# Substitutions in a minibinder against a dodecin family protein

The target was a dodecin family protein from *Pseudonocardia*.

Target sequence: MEHAGCVVTEVVGTSDESVEAAIRDGMNRAGHALEWFEVTGVRSTVLGSTERFRVGLRVGLRAHAA

Starting binder sequence: SALADLFIYIITSITNELSKMKKGSEKTVKLKRPGDPEVTLRISLDKDGNVTTIITINGKERTLTGRVYEESPDEKYFLAYFIFLSNDDDN

Modelled complex:
């Protein structure tokens, strides 16, 4: 649940291209204070000819400035 | 960071292999990229959809667990639990 020195929160990353891009989208949404992340789920949905990826991330964000 | 890039690649590789695997099967994959340590993935998917992946990097093993659900024909879902340190890991 909690790690020392970090605020834990959840974000979702998405992409029409790949799981990797979805993870990176989630990391970008988490921001520059990101200390660690874990992948909590990967989903793919096929709609017609398009596959969409959604990745759940739990992220640890630095709670303090250096 | 280079370490975060490696773990994202590993997660993506596990996910891709799981999308091809039948329940009740096991698969071993070796990942070799220039500049990265060799990574061996032993991915096991049981008949209930439970996933166990043994990740070996430089002879050290880490076990990740998760599940594959299919909520509809057009949707796959699985849980994978991974912990990365995204800052700073100078190897």
């Amino acid at each position: 649940m909690e790690h020392a020195g970090c605020v834990v929160t959840e974000v979702v990353g998405t992409s029409d291209e790949s799981v990797e891009a979805a993870i990176r989208d989630g990391m970008n949404r988490a921001g520059h204070a990101l200390e660690w992340f874990e992948v909590t789920g990967v989903r793919s949905t096929v709609l017609g000819s398009t596959e969409r990826f959604r990745v759940g991330l739990r992220v640890g964000l630095r709670a303090h400035a250096a | 960071s280079a370490l975060a890039d490696l773990f994202i690649y590993i997660i993506t590789s596990i996910t891709n292999e799981l999308s091809k695997m039948k329940k009740g099967s096991e698969k071993t994959v070796k990942l070799k990229r220039p500049g990265d340590p060799e990574v061996t993935l032993r991915i096991s998917l049981d008949k209930d959809g439970n996933v166990t992946t043994i990740i070996t990097i430089n002879g050290k093993e880490r076990t990740l667990t998760g599940r594959v659900y299919e909520e509809s024909p057009d949707e796959k879902y699985f849980l994978a639990y991974f912990i990365f340190l995204s800052n700073d890991d100078d190897n």

All structures and outcomes reflect a computational model's view of the interface, not laboratory measurements.

## Strand 5 and the start of helix 1

Applied to the starting binder, E75D+Y77F was predicted to be binding-neutral. On binder strand 5, the shorter D75 lost the salt bridge to target R43, while F77 lay against that arginine as tyrosine had. Neither substitution was retained.

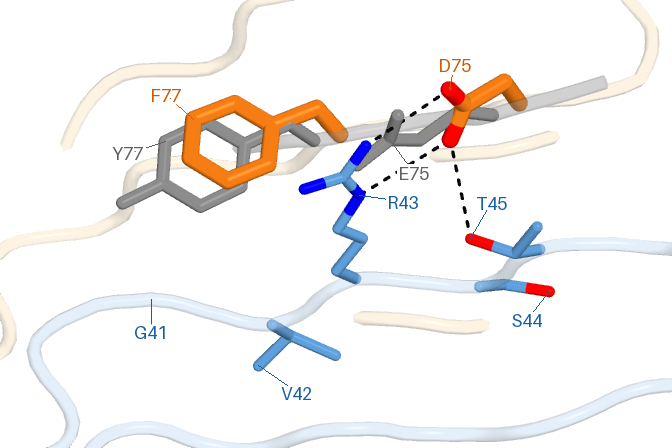
E75D+Y77F near target R43, S44 and T45, with old side chains in gray, new ones in orange and target residues in blue. Each close-up shows one of several predicted models, with close polar atoms joined by dashes; the text goes by what most predictions agree on, which may be fewer bonds.

The modelled complex bearing F7K was likely tighter than the starting one. In binder helix 1, F7 had made no persistent target contact, whereas K7 rested against target F37 and hydrogen-bonded to its backbone. That bond plausibly outweighed the loss of packing between binder F84 and the same residue. This variant became the running best.

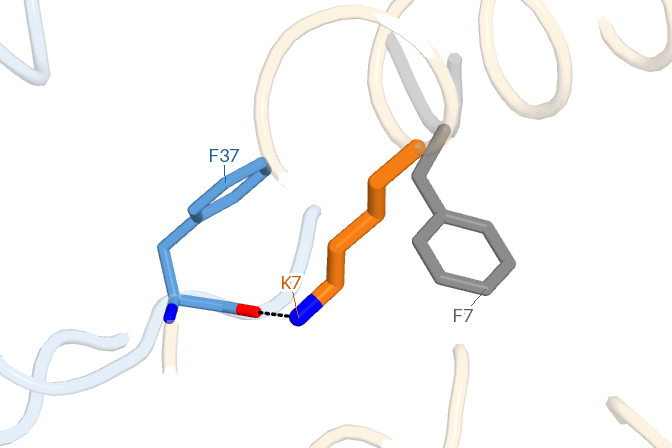
F7K beside target F37.

Variant E75Q gave parity in predicted affinity and was set aside. Glutamine gave up the salt bridge to target R43 and most contact with target T45, suggesting that the charge was dispensable. Backbone pairing also shifted: binder A80 gained a hydrogen bond to target V42, and binder K76 lost one to target S44.

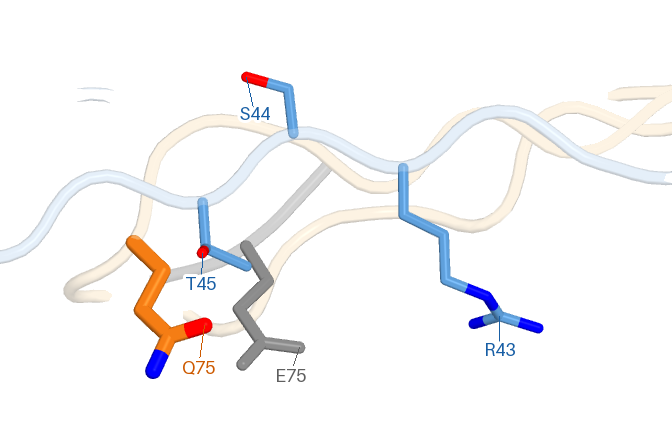
E75Q near target R43, S44 and T45.

Applied to the running best, Y81F was computed to be neutral and was not kept. This strand 5 ring only grazed the target, at V39 before and T40 afterward, so its hydroxyl apparently contributed little.

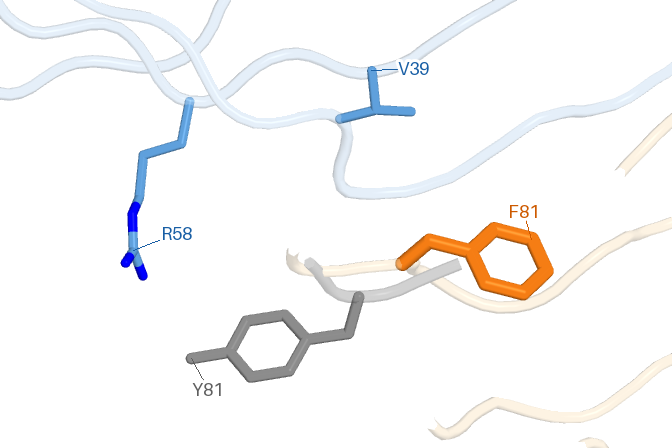
Y81F with target V39 and R58.

The complex bearing K76L was predicted to be looser, and lysine stayed. The backbone hydrogen bond from this strand position to target S44 disappeared, as did the bond from binder K7 to target F37. Because leucine offers the same backbone groups, the effect may have come from altered seating of the binder.

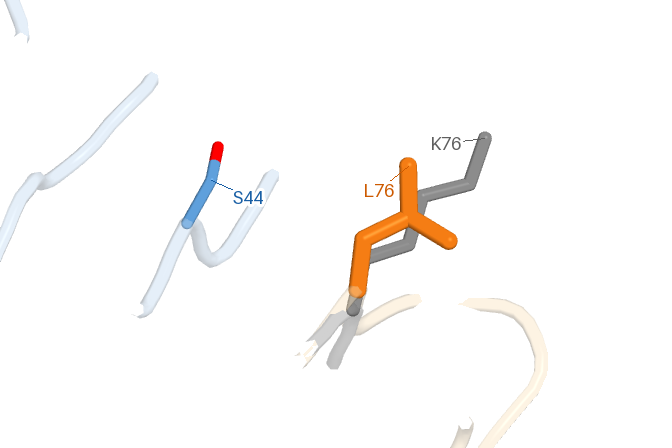
K76L beside target S44.

Variant A4F produced a gain in predicted affinity and joined F7K in the running best. Near the start of helix 1, alanine had scarcely reached target M27, whereas phenylalanine packed against target M27, L34, W36 and F37. The larger side chain probably buried more of this hydrophobic patch.

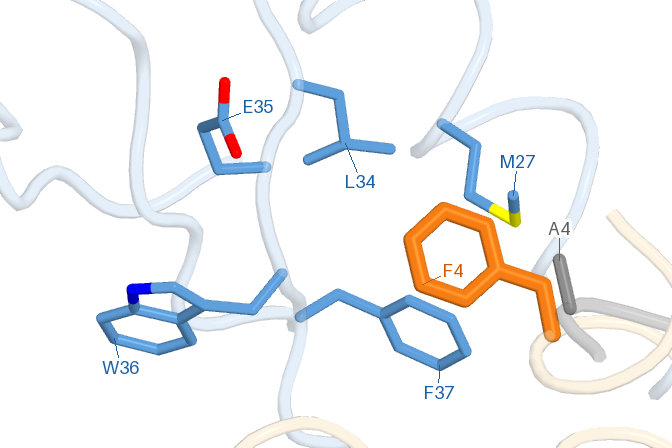
A4F with target M27, L34, W36 and F37.

Applied to the new running best, K7E disfavored predicted binding and was rejected. The hydrogen bond and most packing with target F37 were lost, along with the contact between binder T12 and target V19. Unlike lysine, glutamate cannot donate a side-chain hydrogen bond to a backbone carbonyl, which may explain the decline.

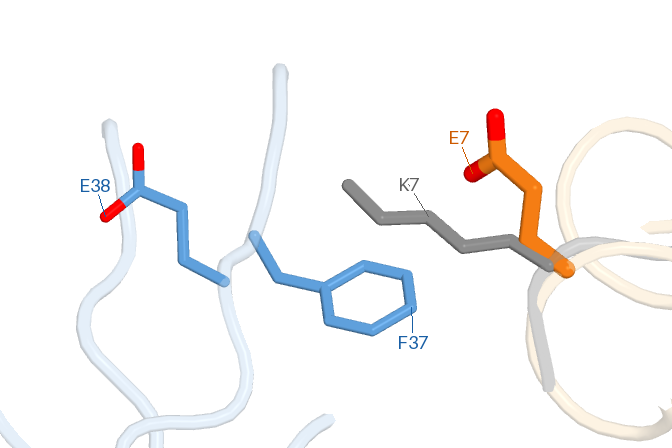
K7E near target F37 and E38.

The modelled complex bearing F4L+K76V was likely looser, and the pair was dropped. L4 kept contact with target M27, L34 and F37 but not W36, while V76 only brushed target V46, where lysine had packed. Binder T12 also left target V19. This variant alone could not apportion the cost between the substitutions.

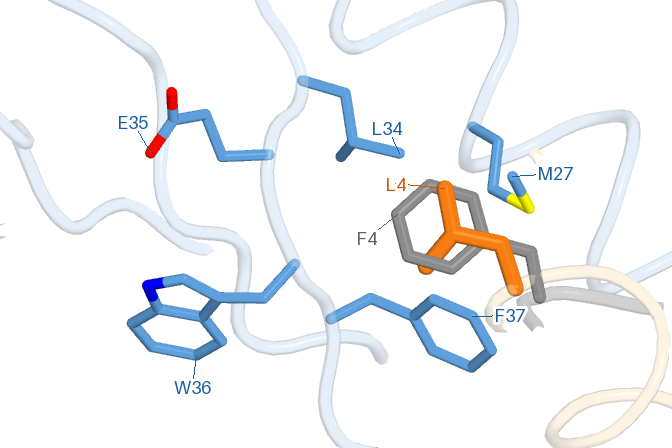
F4L with target M27, L34, W36 and F37.

## Strand 5, its following loop and the helix face

Variant F78Y+F82G brought a predicted affinity gain and was carried forward. On strand 5, Y78 lay against target R43 as phenylalanine had, while glycine removed a marginal loop contact with target V39. Binder Y81 now packed against that valine. A more flexible loop may have let the strand settle, although neither substitution was isolated here.

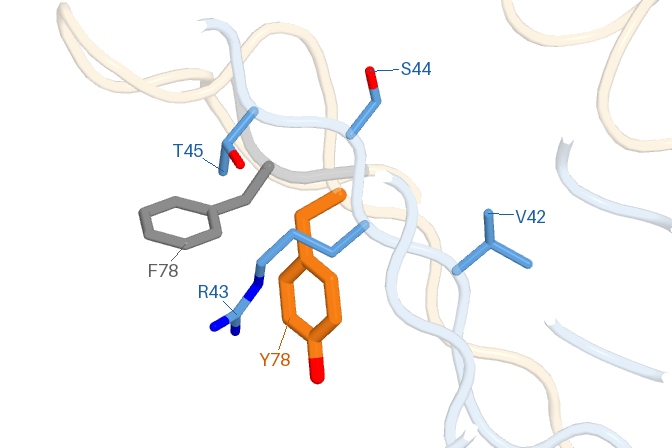
F78Y alongside target V42 to T45.

Applied to the running best, Y81K strongly disfavored predicted binding and was discarded. Tyrosine had packed against target V39 and T40 and paired with the latter's backbone, whereas lysine kept only a glancing contact with that threonine. Among other rearrangements, binder Y77 lost its backbone bond to target S44. An aromatic residue at position 81 thus appeared to support the strand pairing.

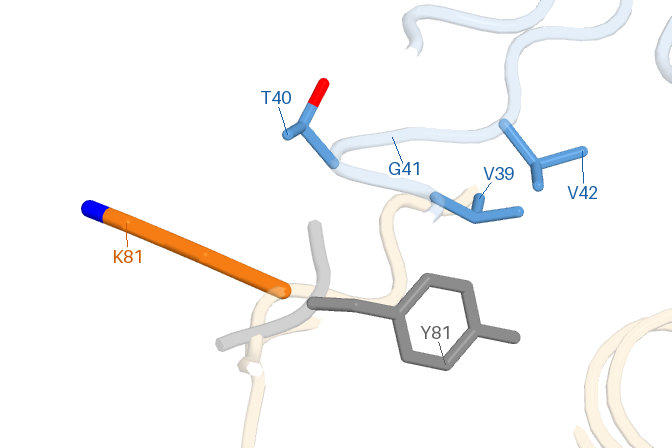
Y81K alongside target V39 to V42.

The complex bearing I11W+E75L was predicted to be much looser and was not pursued. In helix 1, W11 still contacted target V39, while L75 stayed against target R43 but lost the salt bridge and the packing with target T45. Since E75Q had been tolerated, tryptophan's bulk was a plausible cause, though the contacts did not establish it.

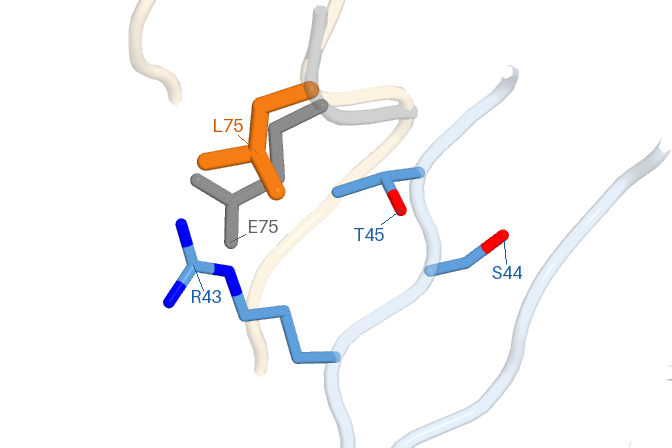
E75L near target R43, S44 and T45.

Variant K7L+N91H showed a large loss of predicted affinity and was rejected. Leucine preserved packing against target F37 but not the hydrogen bond, and binder Y77 lost its backbone bond and packing with target S44. Loop position 91 had no lasting target contact in either form, making K7L the likelier cause.

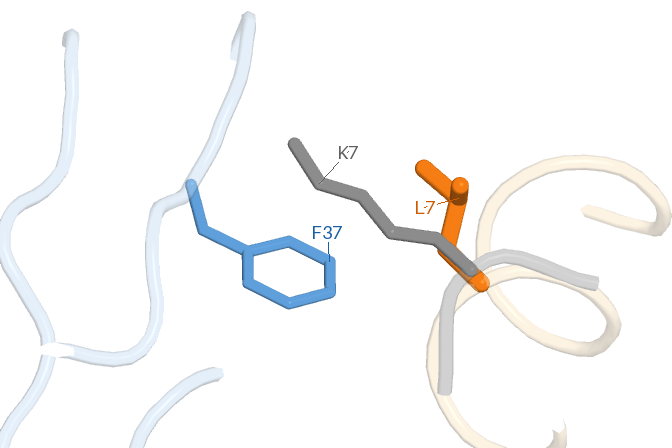
K7L beside target F37.

Applied to the running best, F4M was expected to disfavor binding, so phenylalanine remained. Methionine retained target M27, L34, E35 and F37 as partners but missed W36, and binder E75 lost its packing with target T45. The flexible, unbranched side chain may have been costlier to order on this patch.

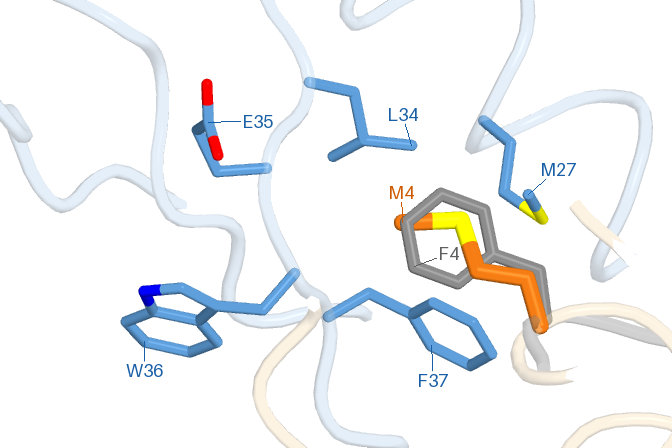
F4M with target M27 and L34 to F37.

The modelled complex bearing A80F+I83D was likely tighter, and this variant became the running best. Alanine had only skimmed target T40 and G41, whereas F80 packed against target V39 and formed a backbone hydrogen bond with target T40. In the loop, D83 remained against target E38 despite their like charges.

Elsewhere, binder I11, T12 and D74 gained contacts with target I23, E20 and V46, respectively, while binder E75 lost packing and binder K76 lost a salt bridge to target E51. Firmer anchoring through F80 was a reasonable explanation, but the two substitutions were not separated.

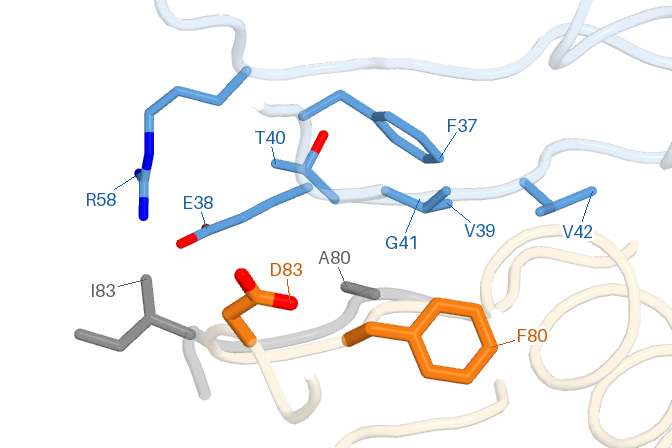
A80F+I83D with target F37 to V42 and R58.

Variant D83F left predicted affinity about level and was not adopted. It removed the like-charge pairing, and the backbones of binder F83 and G82 hydrogen-bonded to target E38. The loss of the new helix contacts with target I23 and E20 may have offset these benefits.

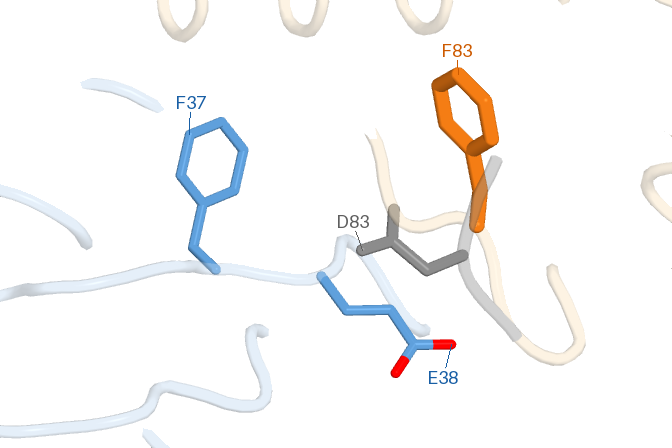
D83F near target F37 and E38.

## The paired strand and the hydrophobic patch

Applied to the running best, K76Y was neutral in the prediction, and lysine was retained. Tyrosine preserved the backbone hydrogen bond to target S44 that leucine had lost, suggesting that strand pairing mattered more here than positive charge.

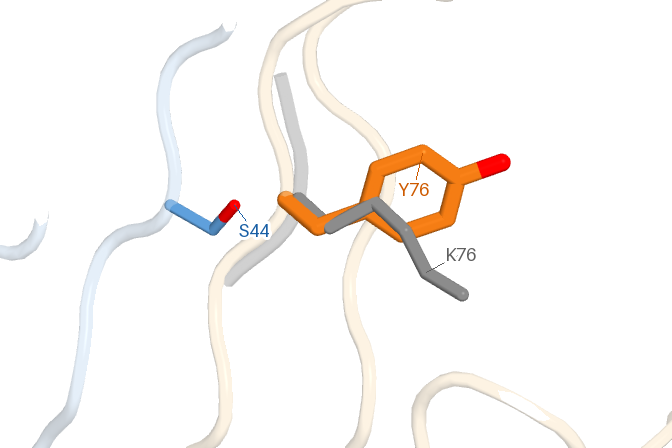
K76Y beside target S44.

The modelled complex bearing the reversion Y78F was likely no different from the running best, which kept tyrosine. Both residues packed against target V42 and paired with its backbone. The hydroxyl therefore seemed unnecessary, hinting that F82G had mattered more in the earlier pair.

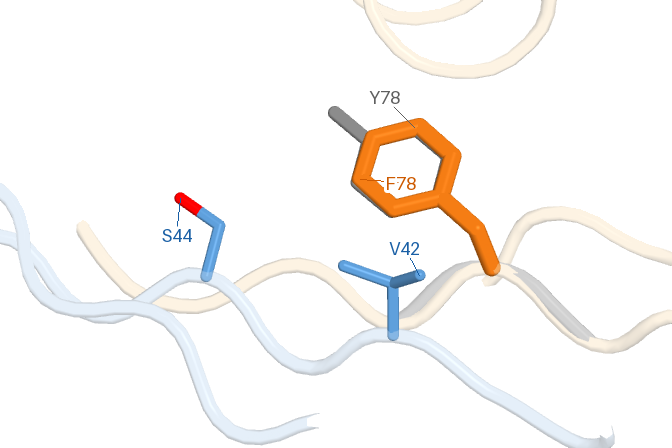
Y78F with target V42 and S44.

Variant E75F+D83L lowered predicted affinity and was dropped. F75 exchanged the salt bridge to target R43 for packing against target T45, while L83 hardly reached target E38. Binder I11 left target I23, and binder T12 and Y77 lost hydrogen bonds to target E20 and R43, respectively. These dispersed losses could not be assigned to either substitution.

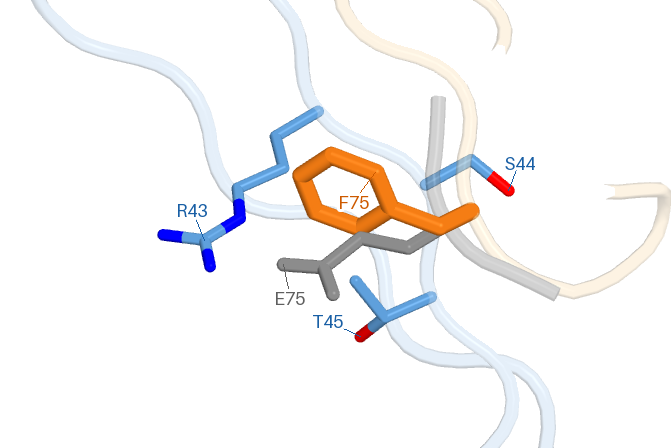
E75F near target R43, S44 and T45.

Applied alone to the running best, F4L was predicted to be binding-neutral and was not retained. Leucine still covered target M27 and F37, so the lost contacts with target L34 and W36 appeared dispensable. This implicated K76V in the earlier decline with F4L+K76V, although the background had since changed.

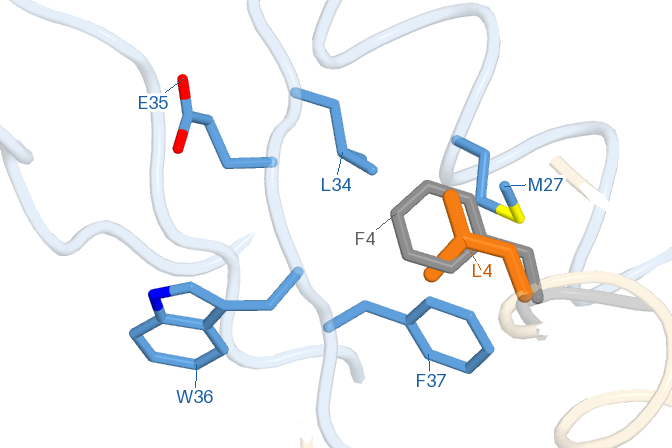
F4L with target M27, L34, W36 and F37.

## The interface as a whole

The overall best design carried A4F+F7K+F78Y+A80F+F82G+I83D. Its interface was modelled with confidence, and its predicted binding ranked far above that of the starting design.

Final binder sequence: SALFDLKIYIITSITNELSKMKKGSEKTVKLKRPGDPEVTLRISLDKDGNVTTIITINGKERTLTGRVYEESPDEKYYLFYGDFLSNDDDN

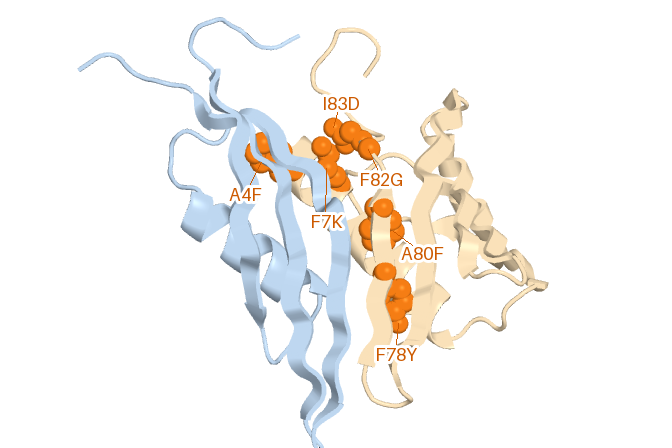
The final complex, with the target in pale blue, the binder in pale orange and side chains differing from the start as orange spheres.

The predictions favored a binder that covered the target's hydrophobic surface with a helix and paired with an adjacent target strand. In the helix, position 4 suited phenylalanine or, in the final background, leucine against target M27 and F37. Position 7 preferred lysine, able to donate a hydrogen bond to the backbone of target F37. Binder I8, I11, T12 and T15 supplied further packing, and binder D5 formed a salt bridge with target R24.

Along the strand, binder positions 74, 76, 78 and 80 made backbone bonds with target V46, S44, V42 and T40, respectively. The favored designs had aromatic residues at binder positions 77, 78, 80 and 81, lysine or tyrosine at 76, a polar residue at 75 and glycine at 82.

The predictions argued against alanine or methionine at binder position 4, loss of the donor at 7, leucine and possibly valine at 76, and lysine at 81. Tryptophan at 11 and hydrophobic residues at 75 also warranted caution, although they were disfavored only in paired substitutions.